# Editing a helical minibinder against a fungal macro domain-like protein

The target is a macro domain-like protein from the fungal family Cordycipitaceae, and the binder is a three-helix protein of 63 residues. All structures and outcomes described here are model predictions, not experimental results.

Target sequence: MPSPDAALTIHLLCMHDKDRAAYLRAAEHSPPPPSLVRSVSIHDCALAQLPASVRLDAVVSPANAYGRLDGAFDDALSRALAPADDYHALTRAAQAVLWRERRGYANPGSCTLVGLPASWAAPGSSSASRNVWGVRCLLLCPTMRVPENVTWDKEIVYRCVWSMLCAVDAHNRAAADEDRIASVLMTPLATGVGRVNENVWAAQLLLAMRHFDLALRNQDEFAALDVDRILTLDGEIRATYESNLRNGDS

Starting binder sequence: MTPKELLEEYLEELLDEIIDYLSDNMEKGTYREIIKMFLRENFDYSDEDIDMLVQEFMDELYY

Co-folded model of the target and the binder:
């Protein structure tokens, strides 16, 4: 049975030119599949400078595994989405969901959906958040437990994106039309503290989107994958970070 | 060495050191506060230069 058509609008927040360039190069070779991704808009600014005209349903957080939202990008999320007088409200909301669903720990590479109370953005309150984009939830996609270089985890970006797409798909299958997630803000996951190379990030982002679209369009095959198909998928994932196997690099 | 020269010559080495320092000092505050501590321990720059460097490293670690 085909999945509901829920082509996503993706906003990429690429404050650094290298991330934008890496995405564009990777997308020339493997464009986002139009049946899954309606459009990708790239914004070359920090979150605080994202225009209020951008409409968002969800934002991906590269959270740590314990849902503390006071690190690098997560600090920007807390400043934007929490009530103006309650910086830690976003952390409390995330940790409450992580306790309820995962007993307080979200493995790196997973995705947990955290709903935001509409009251936080209510107009006319001195404590109203700066959420001018209409964000209704976070997609917590942990890349690490503590601040660390995560380049040893060669596929962390692929797993986070796959898990995010699964979470959005599952949410949208159950949601009324007005509650669907159709517009998502993403960042170059793990390229800051995690030190993942921007080309690896872009390749894994686009590959996860292509593989997820392939799965949705080939449900009978993906419900009963054979070894040949598994080895093809495996090889494509490895190719996003294995230079030695492709060309004698290094 | 000026702050600009420091960034031009040692950015990646300092980022590696800062990430380790963040992990070792998580209880001391926010990333901004901890990076400021790192810079004050290792360099004798003015407060204005320290604040500028903190912002540069926060931008590099943003994601």
């Amino acid at each position: 049975m085909p999945s509901p058509d829920a082509a996503l609008t993706i906003h990429l927040l690429c404050m650094h030119d290298k991330d934008r360039a890496a995405y564009l190069r990777a997308a020339e070779h493997s464009p986002p599949p139009p049946s899954l991704v309606r459009s990708v808009s790239i914004h070359d600014c920090a979150l605080a400078q994202l225009p209020a005209s951008v409409r968002l349903d969800a934002v991906v957080s590269p959270a740590n595994a314990y849902g503390r939202l006071d690190g690098a990008f997560d600090d920007a999320l807390s400043r934007a989405l929490a009530p103006a007088d309650d910086y830690h409200a976003l952390t409390r909301a995330a940790q409450a969901v992580l306790w309820r669903e995962r007993r307080g720990y979200a493995n790196p590479g997973s995705c947990t959906l955290v709903g935001l109370p509409a009251s936080w953005a209510a107009p006319g309150s001195s404590s109203a958040s700066r959420n001018v984009w209409g964000v209704r939830c976070l997609l917590l996609c942990p890349t690490m437990r503590v601040p660390e270089n995560v380049t040893w985890d060669k596929e962390i970006v692929y797993r986070c994106v796959w898990s995010m797409l699964c979470a959005v798909d599952a949410h949208n299958r159950a949601a009324a039309d007005e509650d669907r997630i159709a517009s998502v803000l993403m960042t170059p996951l793990a390229t800051g503290v995690g030190r993942v190379n921007e080309n690896v990030w872009a390749a894994q982002l686009l590959l996860a989107m292509r593989h997820f679209d392939l799965a949705l369009r080939n449900q009978d095959e993906f419900a009963a994958l054979d070894v040949d198909r598994i080895l093809t998928l495996d090889g494509e994932i490895r190719a996003t970070y294995e230079s030695n196997l492709r060309n004698g690099d290094s | 060495m000026t702050p600009k020269e420091l960034l031009e010559e040692y950015l990646e080495e300092l980022l590696d050191e800062i990430i380790d320092y963040l992990s070792d000092n998580m209880e001391k505050g926010t990333y901004r506060e901890i990076i400021k501590m790192f810079l004050r321990e290792n360099f004798d720059y003015s407060d204005e230069d320290i604040d500028m460097l903190v912002q540069e490293f926060m931008d590099e670690l943003y994601y």

The target site is built mostly from loops. It includes a largely hydrophobic pocket around L13, M15, F73, T187 and P188, and a neighbouring surface formed by V146 to N149, V193 and R195. In the starting model, the binder's terminal Y62 and Y63 occupy the pocket, while its first helix lies along the neighbouring surface. Each round is compared with the working design, the best one so far.

## Round 1: L22K/Y62F

The first edits are L22K/Y62F, and predicted binding worsens sharply. Binder L22, in helix 1, originally rests on target P147. Binder Y62, in helix 3, packs against target M15, A46, F73 and A76 and hydrogen-bonds to the backbone of L47. The variant cannot be placed reliably, so its contacts are unknown. A charge at a hydrophobic position or the missing hydroxyl could be responsible. Neither edit is kept.

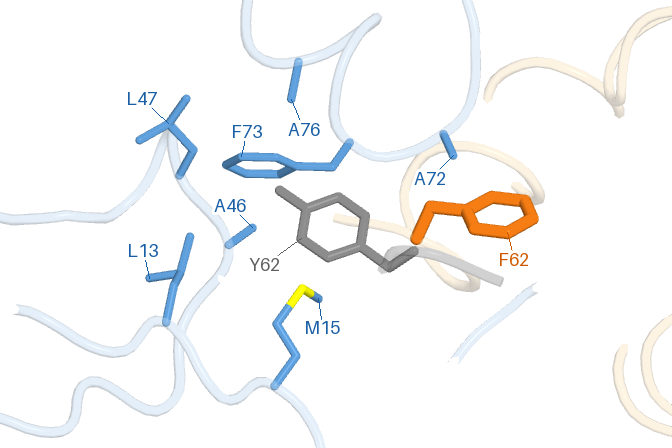
Binder Y62F near target M15, A46, L47 and F73, with the old side chain in gray, the new one in orange and target residues in blue. Dashes in these pictures mark polar contacts in a single prediction; the discussion ignores those that don't recur across predictions.

## Round 2: I19S/Y63P

After I19S/Y63P, the modelled interface is plausibly less stable. Binder I19, in helix 1, lies against target E148, V193 and R195, whereas serine makes no lasting contact. Binder Y63 hydrogen-bonds to the backbone of target L13 and M15 and packs against M15, F73, T187 and P188; proline reaches only P188 and T191. Both positions lose contacts, so this round cannot apportion the cost. The starting design stays.

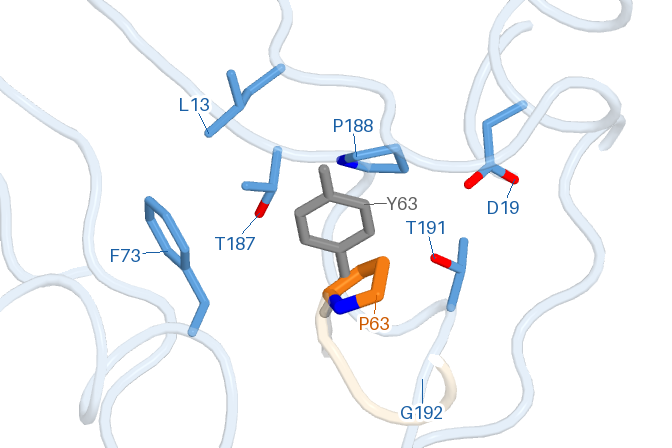
Binder Y63P near target L13, F73, T187, P188 and T191.

## Round 3: I19S

I19S alone may render the binder far less potent at binding the target, according to the prediction. Serine only grazes target V193, and the likely cost is nonpolar packing lost with nothing to replace it in this setting. The drop exceeds that of round 2, hinting that Y63P softened the loss there. The edit is discarded.

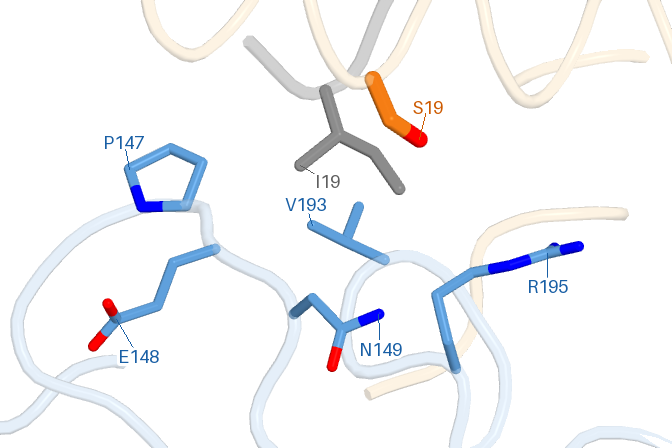
Binder I19S near target E148, V193 and R195.

## Round 4: S23G/Y63P

S23G/Y63P renders the binder more potent in predicted binding. Binder S23, in helix 1, only brushes target V146 and P147, and glycine still brushes P147. Binder P63 gives up the tyrosine's hydrogen bonds but packs against target H16 and P188, and its backbone bonds to T187. Helix 1 also engages target R195 more fully, through packing by binder L15 and a salt bridge from binder D16. The smaller residues may let the binder seat better. Both edits enter the working design.

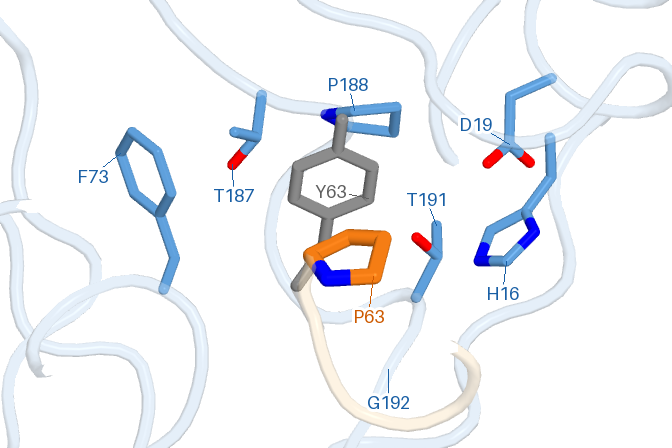
Binder Y63P near target H16, T187 and P188.

## Round 5: L22F/Y31F/E60R

The likely effect of L22F/Y31F/E60R is that predicted binding gets much weaker. In the working design, binder L22 contacts target P147, binder Y31 in helix 2 lies against target G71, A72 and P147, and binder E60 in helix 3 skims target H16 and G192. No dependable pose emerges, so the added bulk, lost hydroxyl and reversed charge cannot be told apart. All are dropped.

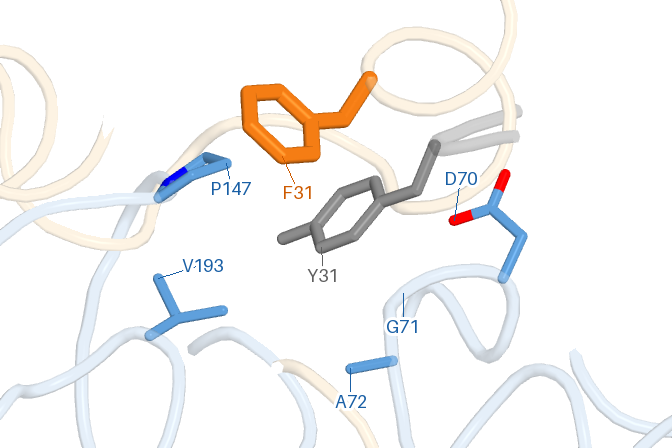
Binder Y31F near target G71, A72 and P147, with the variant laid onto the earlier design's pose.

## Round 6: M26E/R32Y/E60L

This round makes M26E/R32Y/E60L, and computed binding worsens. Binder M26, in helix 1, covers target V146 and P147, while glutamate keeps only P147 and brings a charge to a nonpolar patch. Binder R32, in helix 2, has a salt bridge with target D75 despite lying near R79; tyrosine holds no contact. Binder L60 remains as peripheral as E60. Lost packing or lost charge pairing may contribute, and the working design stands.

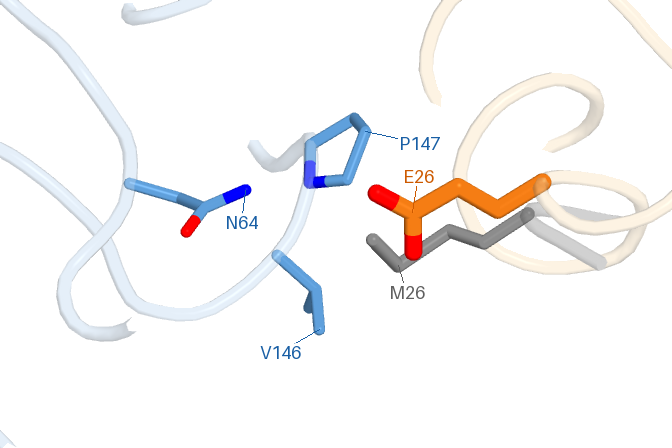
Binder M26E near target V146 and P147.

## Round 7: T30N

The predicted interface after T30N is plausibly more stable. Binder position 30 lies in the loop before helix 2, and neither residue consistently touches the target. Elsewhere, binder E12 adds a backbone hydrogen bond to target R195, and the bridge from binder R32 to target D75 disappears. These contacts do not clearly explain the gain, which may come from the loop's shape. T30N is carried forward.

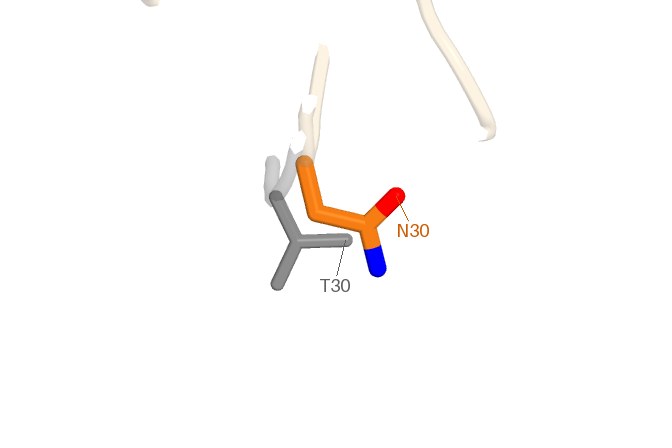
Binder T30N, with no target residue close enough to be drawn.

## Round 8: P63Y

P63Y may render the binder less potent than the working design in modelled binding. Tyrosine restores the hydrogen bonds to the backbone of target L13 and M15 and packs more widely, but proline's backbone bond to target T187 is lost. This single edit shows that richer contacts need not improve a prediction. Proline may suit the site by restraining the binder's terminus, and it stays.

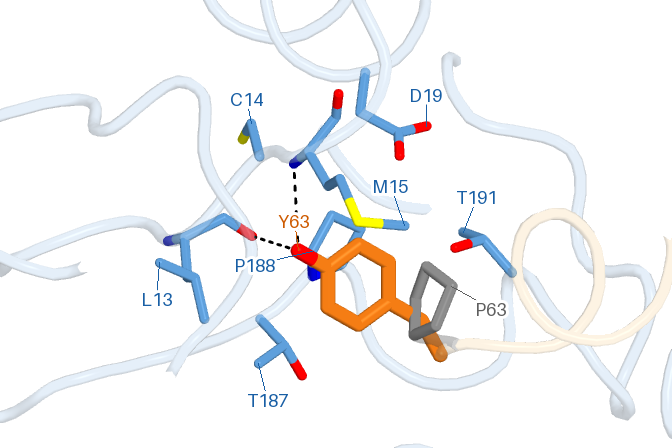
Binder P63Y near target L13, M15, T187 and P188.

## Round 9: Y10H/I19S

Y10H/I19S leaves the binder about equally potent in predicted binding. Binder position 10, in helix 1, stays clear of the target. Binder S19 now packs against target V193 and R195 and hydrogen-bonds to the V193 backbone. Binder D20 bonds to the backbone of target N149, and binder G23 pairs backbone to backbone with target P147, although binder E12 loses its backbone bond to R195.

Unlike in round 3, serine has polar contacts to offset isoleucine's packing, perhaps because G23 lets the helix approach more closely. With no clear gain, neither edit is adopted.

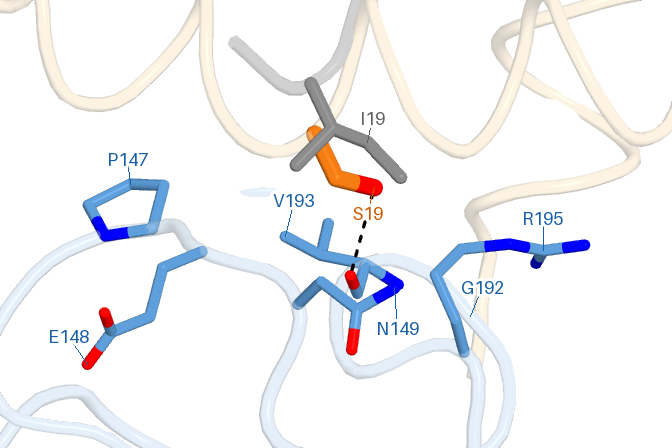
Binder I19S near target P147, N149, V193 and R195.

## Round 10: L22Y

The expected effect of L22Y is that binding gets much weaker. Binder leucine sits against target P147, but with tyrosine the model finds no convincing pose. This isolated edit echoes the rounds containing lysine or phenylalanine here. It suggests that leucine's size and shape matter, either at the interface or within the binder's own helical packing. L22 is retained.

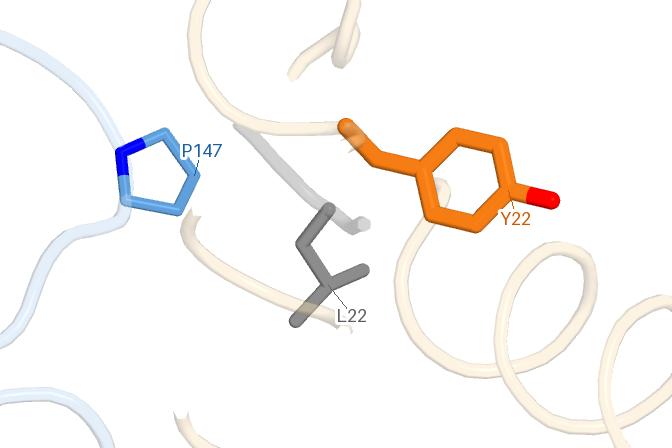
Binder L22Y near target P147, with the variant laid onto the earlier design's pose.

## Round 11: L22V/G23E/E60D

Here the edits are L22V/G23E/E60D, and modelled binding worsens greatly. Binder V22 still contacts target P147. Binder E23 packs against target E148 and bonds to the N149 backbone, while binder D60 packs against target H16 and makes a backbone hydrogen bond with it.

The pose shifts, however. Binder E12 and L15 lose their hold on target R195, which pairs with binder D20 instead. A side chain at position 23 may displace helix 1, but the other edits could also contribute. None is kept.

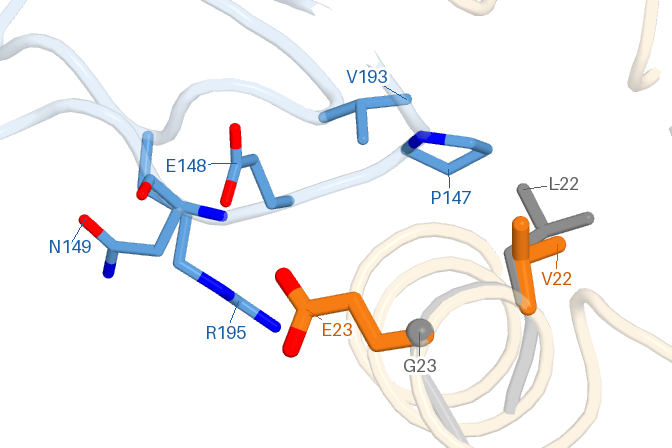
Binder G23E and L22V near target P147, E148 and N149, with the old binder laid onto the new pose.

## Round 12: D16S/I19S/M52F

With D16S/I19S/M52F, the computed interface is plausibly more stable. Binder S16 trades the salt bridge with target R195 for a hydrogen bond to N149. Binder S19 packs against target E148 and V193 and bonds to the V193 backbone. Binder position 52, in helix 3, has no regular target contact before or after.

As in round 9, binder D20 and G23 gain bonds to the backbone of target N149 and P147, and binder E12 loses its backbone bond to R195. Binder L22 also ceases to pack against P147. Small polar residues appear to suit these exposed backbone groups, although no edit can take sole credit. All three join the working design.

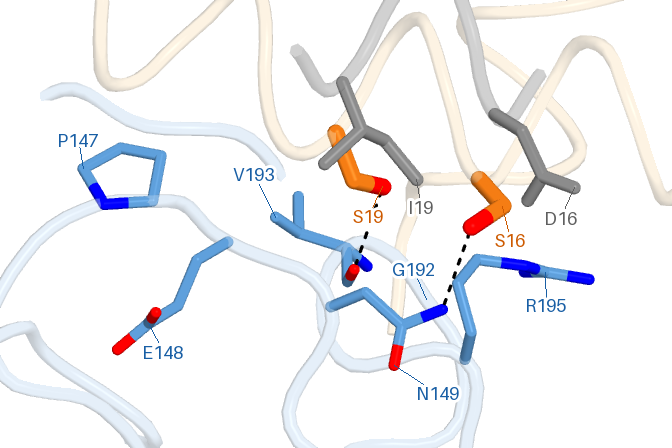
Binder I19S and D16S near target E148, N149, V193 and R195.

## Round 13: D20E

D20E may leave the binder about as potent as the working design in predicted binding. Binder E20 preserves the bond to the backbone of target N149 and adds packing against E148, but brings two negative charges together. Binder G23 also loses its bond to target P147. The gains and losses may cancel, and D20 stays.

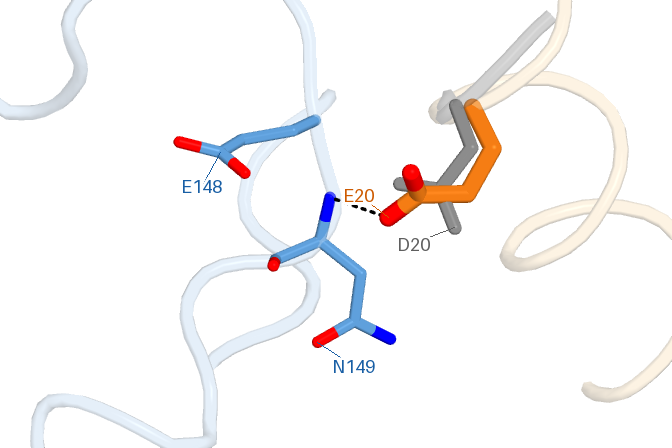
Binder D20E near target E148 and N149.

## Round 14: L61V/Y62V/P63S

L61V/Y62V/P63S renders the binder far less potent in computed binding. Binder V61 keeps leucine's contact with target V193 and adds A72. Binder V62 retains packing against target M15 and F73 but loses A46, A76 and the hydrogen bonds to L47 and F73. Binder S63 replaces proline's contacts with a bond to the backbone of target P188. An underfilled pocket and a looser terminus are plausible causes. The edits are rejected.

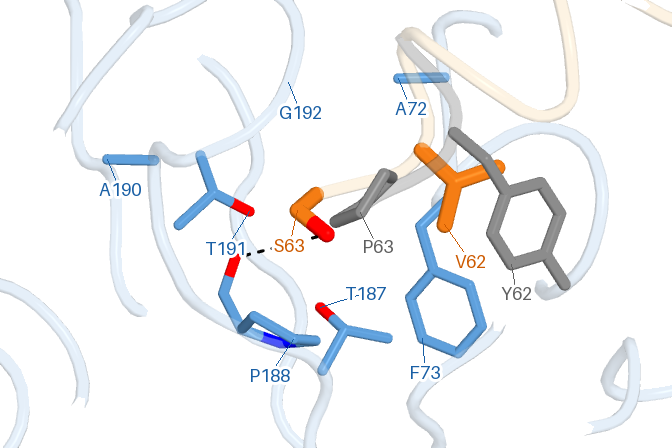
Binder P63S and Y62V near target F73, T187 and P188.

## Round 15: E12D/G23L/Y62W

The likely effect of E12D/G23L/Y62W is much weaker predicted binding. The shorter binder D12 scarcely reaches target R195, losing the salt bridge. Binder L23 packs against target V146 but forfeits glycine's bond to P147, and binder S16 and S19 lose their hydrogen bonds too. Binder W62 spreads to target L13, A72 and T187 but lacks tyrosine's bonds to L47 and F73. Added hydrophobic bulk seems not to repay the lost polar contacts, and the working design is unchanged.

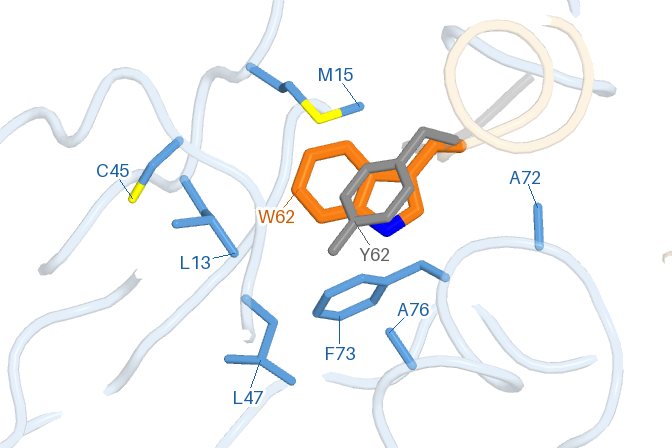
Binder Y62W near target L13, M15, L47 and F73.

## Round 16: S19I/G23S/P63Y

S19I/G23S/P63Y restores three starting residues, and predicted binding worsens. Binder I19 regains packing against target R195, and binder Y63 recovers its bonds to target L13 and M15. However, binder positions 19, 23 and 63 lose their bonds to target V193, P147 and T187, respectively, and binder S16 and D20 release target N149. This fits the idea that the helix 1 hydrogen bonds depend on one another, though P63Y was already costly alone. The reversions are not kept.

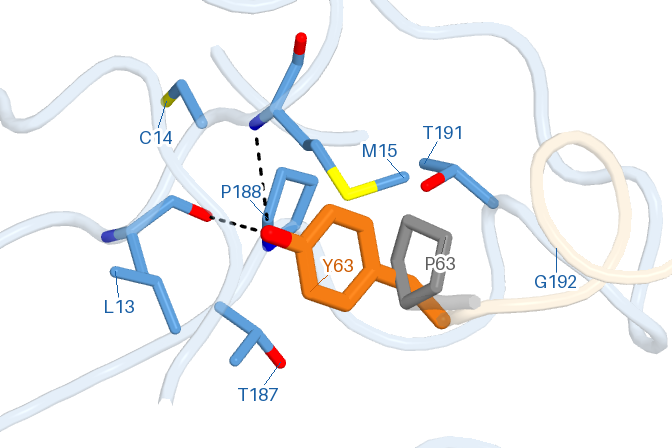
Binder P63Y near target L13, M15, T187 and P188.

## The best design

The best design comes from round 12 and carries D16S/I19S/S23G/T30N/M52F/Y63P. Its predicted binding is far better than the starting design's, and its interface is modelled with confidence.

Final binder sequence: MTPKELLEEYLEELLSEISDYLGDNMEKGNYREIIKMFLRENFDYSDEDIDFLVQEFMDELYP

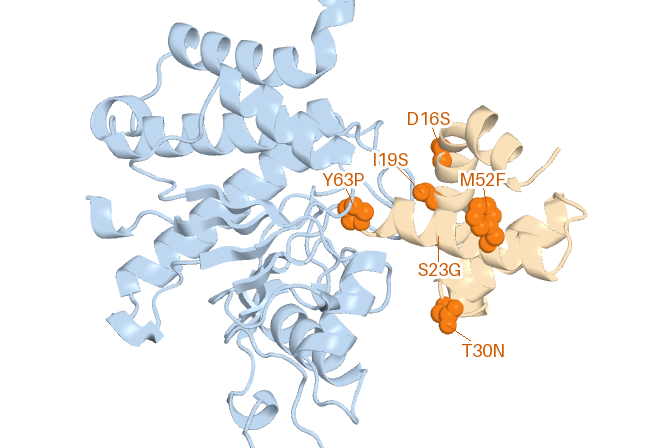
The whole final complex, with the target in pale blue, the binder in pale orange and side chains that differ from the start as orange spheres.

## What the target wants from a binder

In the pocket, the predictions favor tyrosine at binder position 62, combining aromatic packing with a hydrogen bond to the backbone of target L47. Phenylalanine, valine and tryptophan all appear in much poorer variants, though always with other edits. Proline is preferred to tyrosine at binder position 63. Nearby, binder D59 contacts target M15 and H16, and binder L61 covers target V193.

Along helix 1, the predictions favor small residues that meet the target's loops closely: binder S16 and D20 at target N149, binder S19 at target V193, and binder G23 at target P147. Glutamate is tolerated at position 20. Serine at 19 depends on its surroundings and is costly alone in the starting design. Binder E12 and L15 hold target R195, while binder M26 and Y31 supply nonpolar cover around target P147. Away from the interface, asparagine is favored at binder position 30.

The changes to avoid, on these predictions, are replacing binder L22, adding bulk at position 23, and giving up the hydrogen bonds of helix 1 or Y62 for extra packing.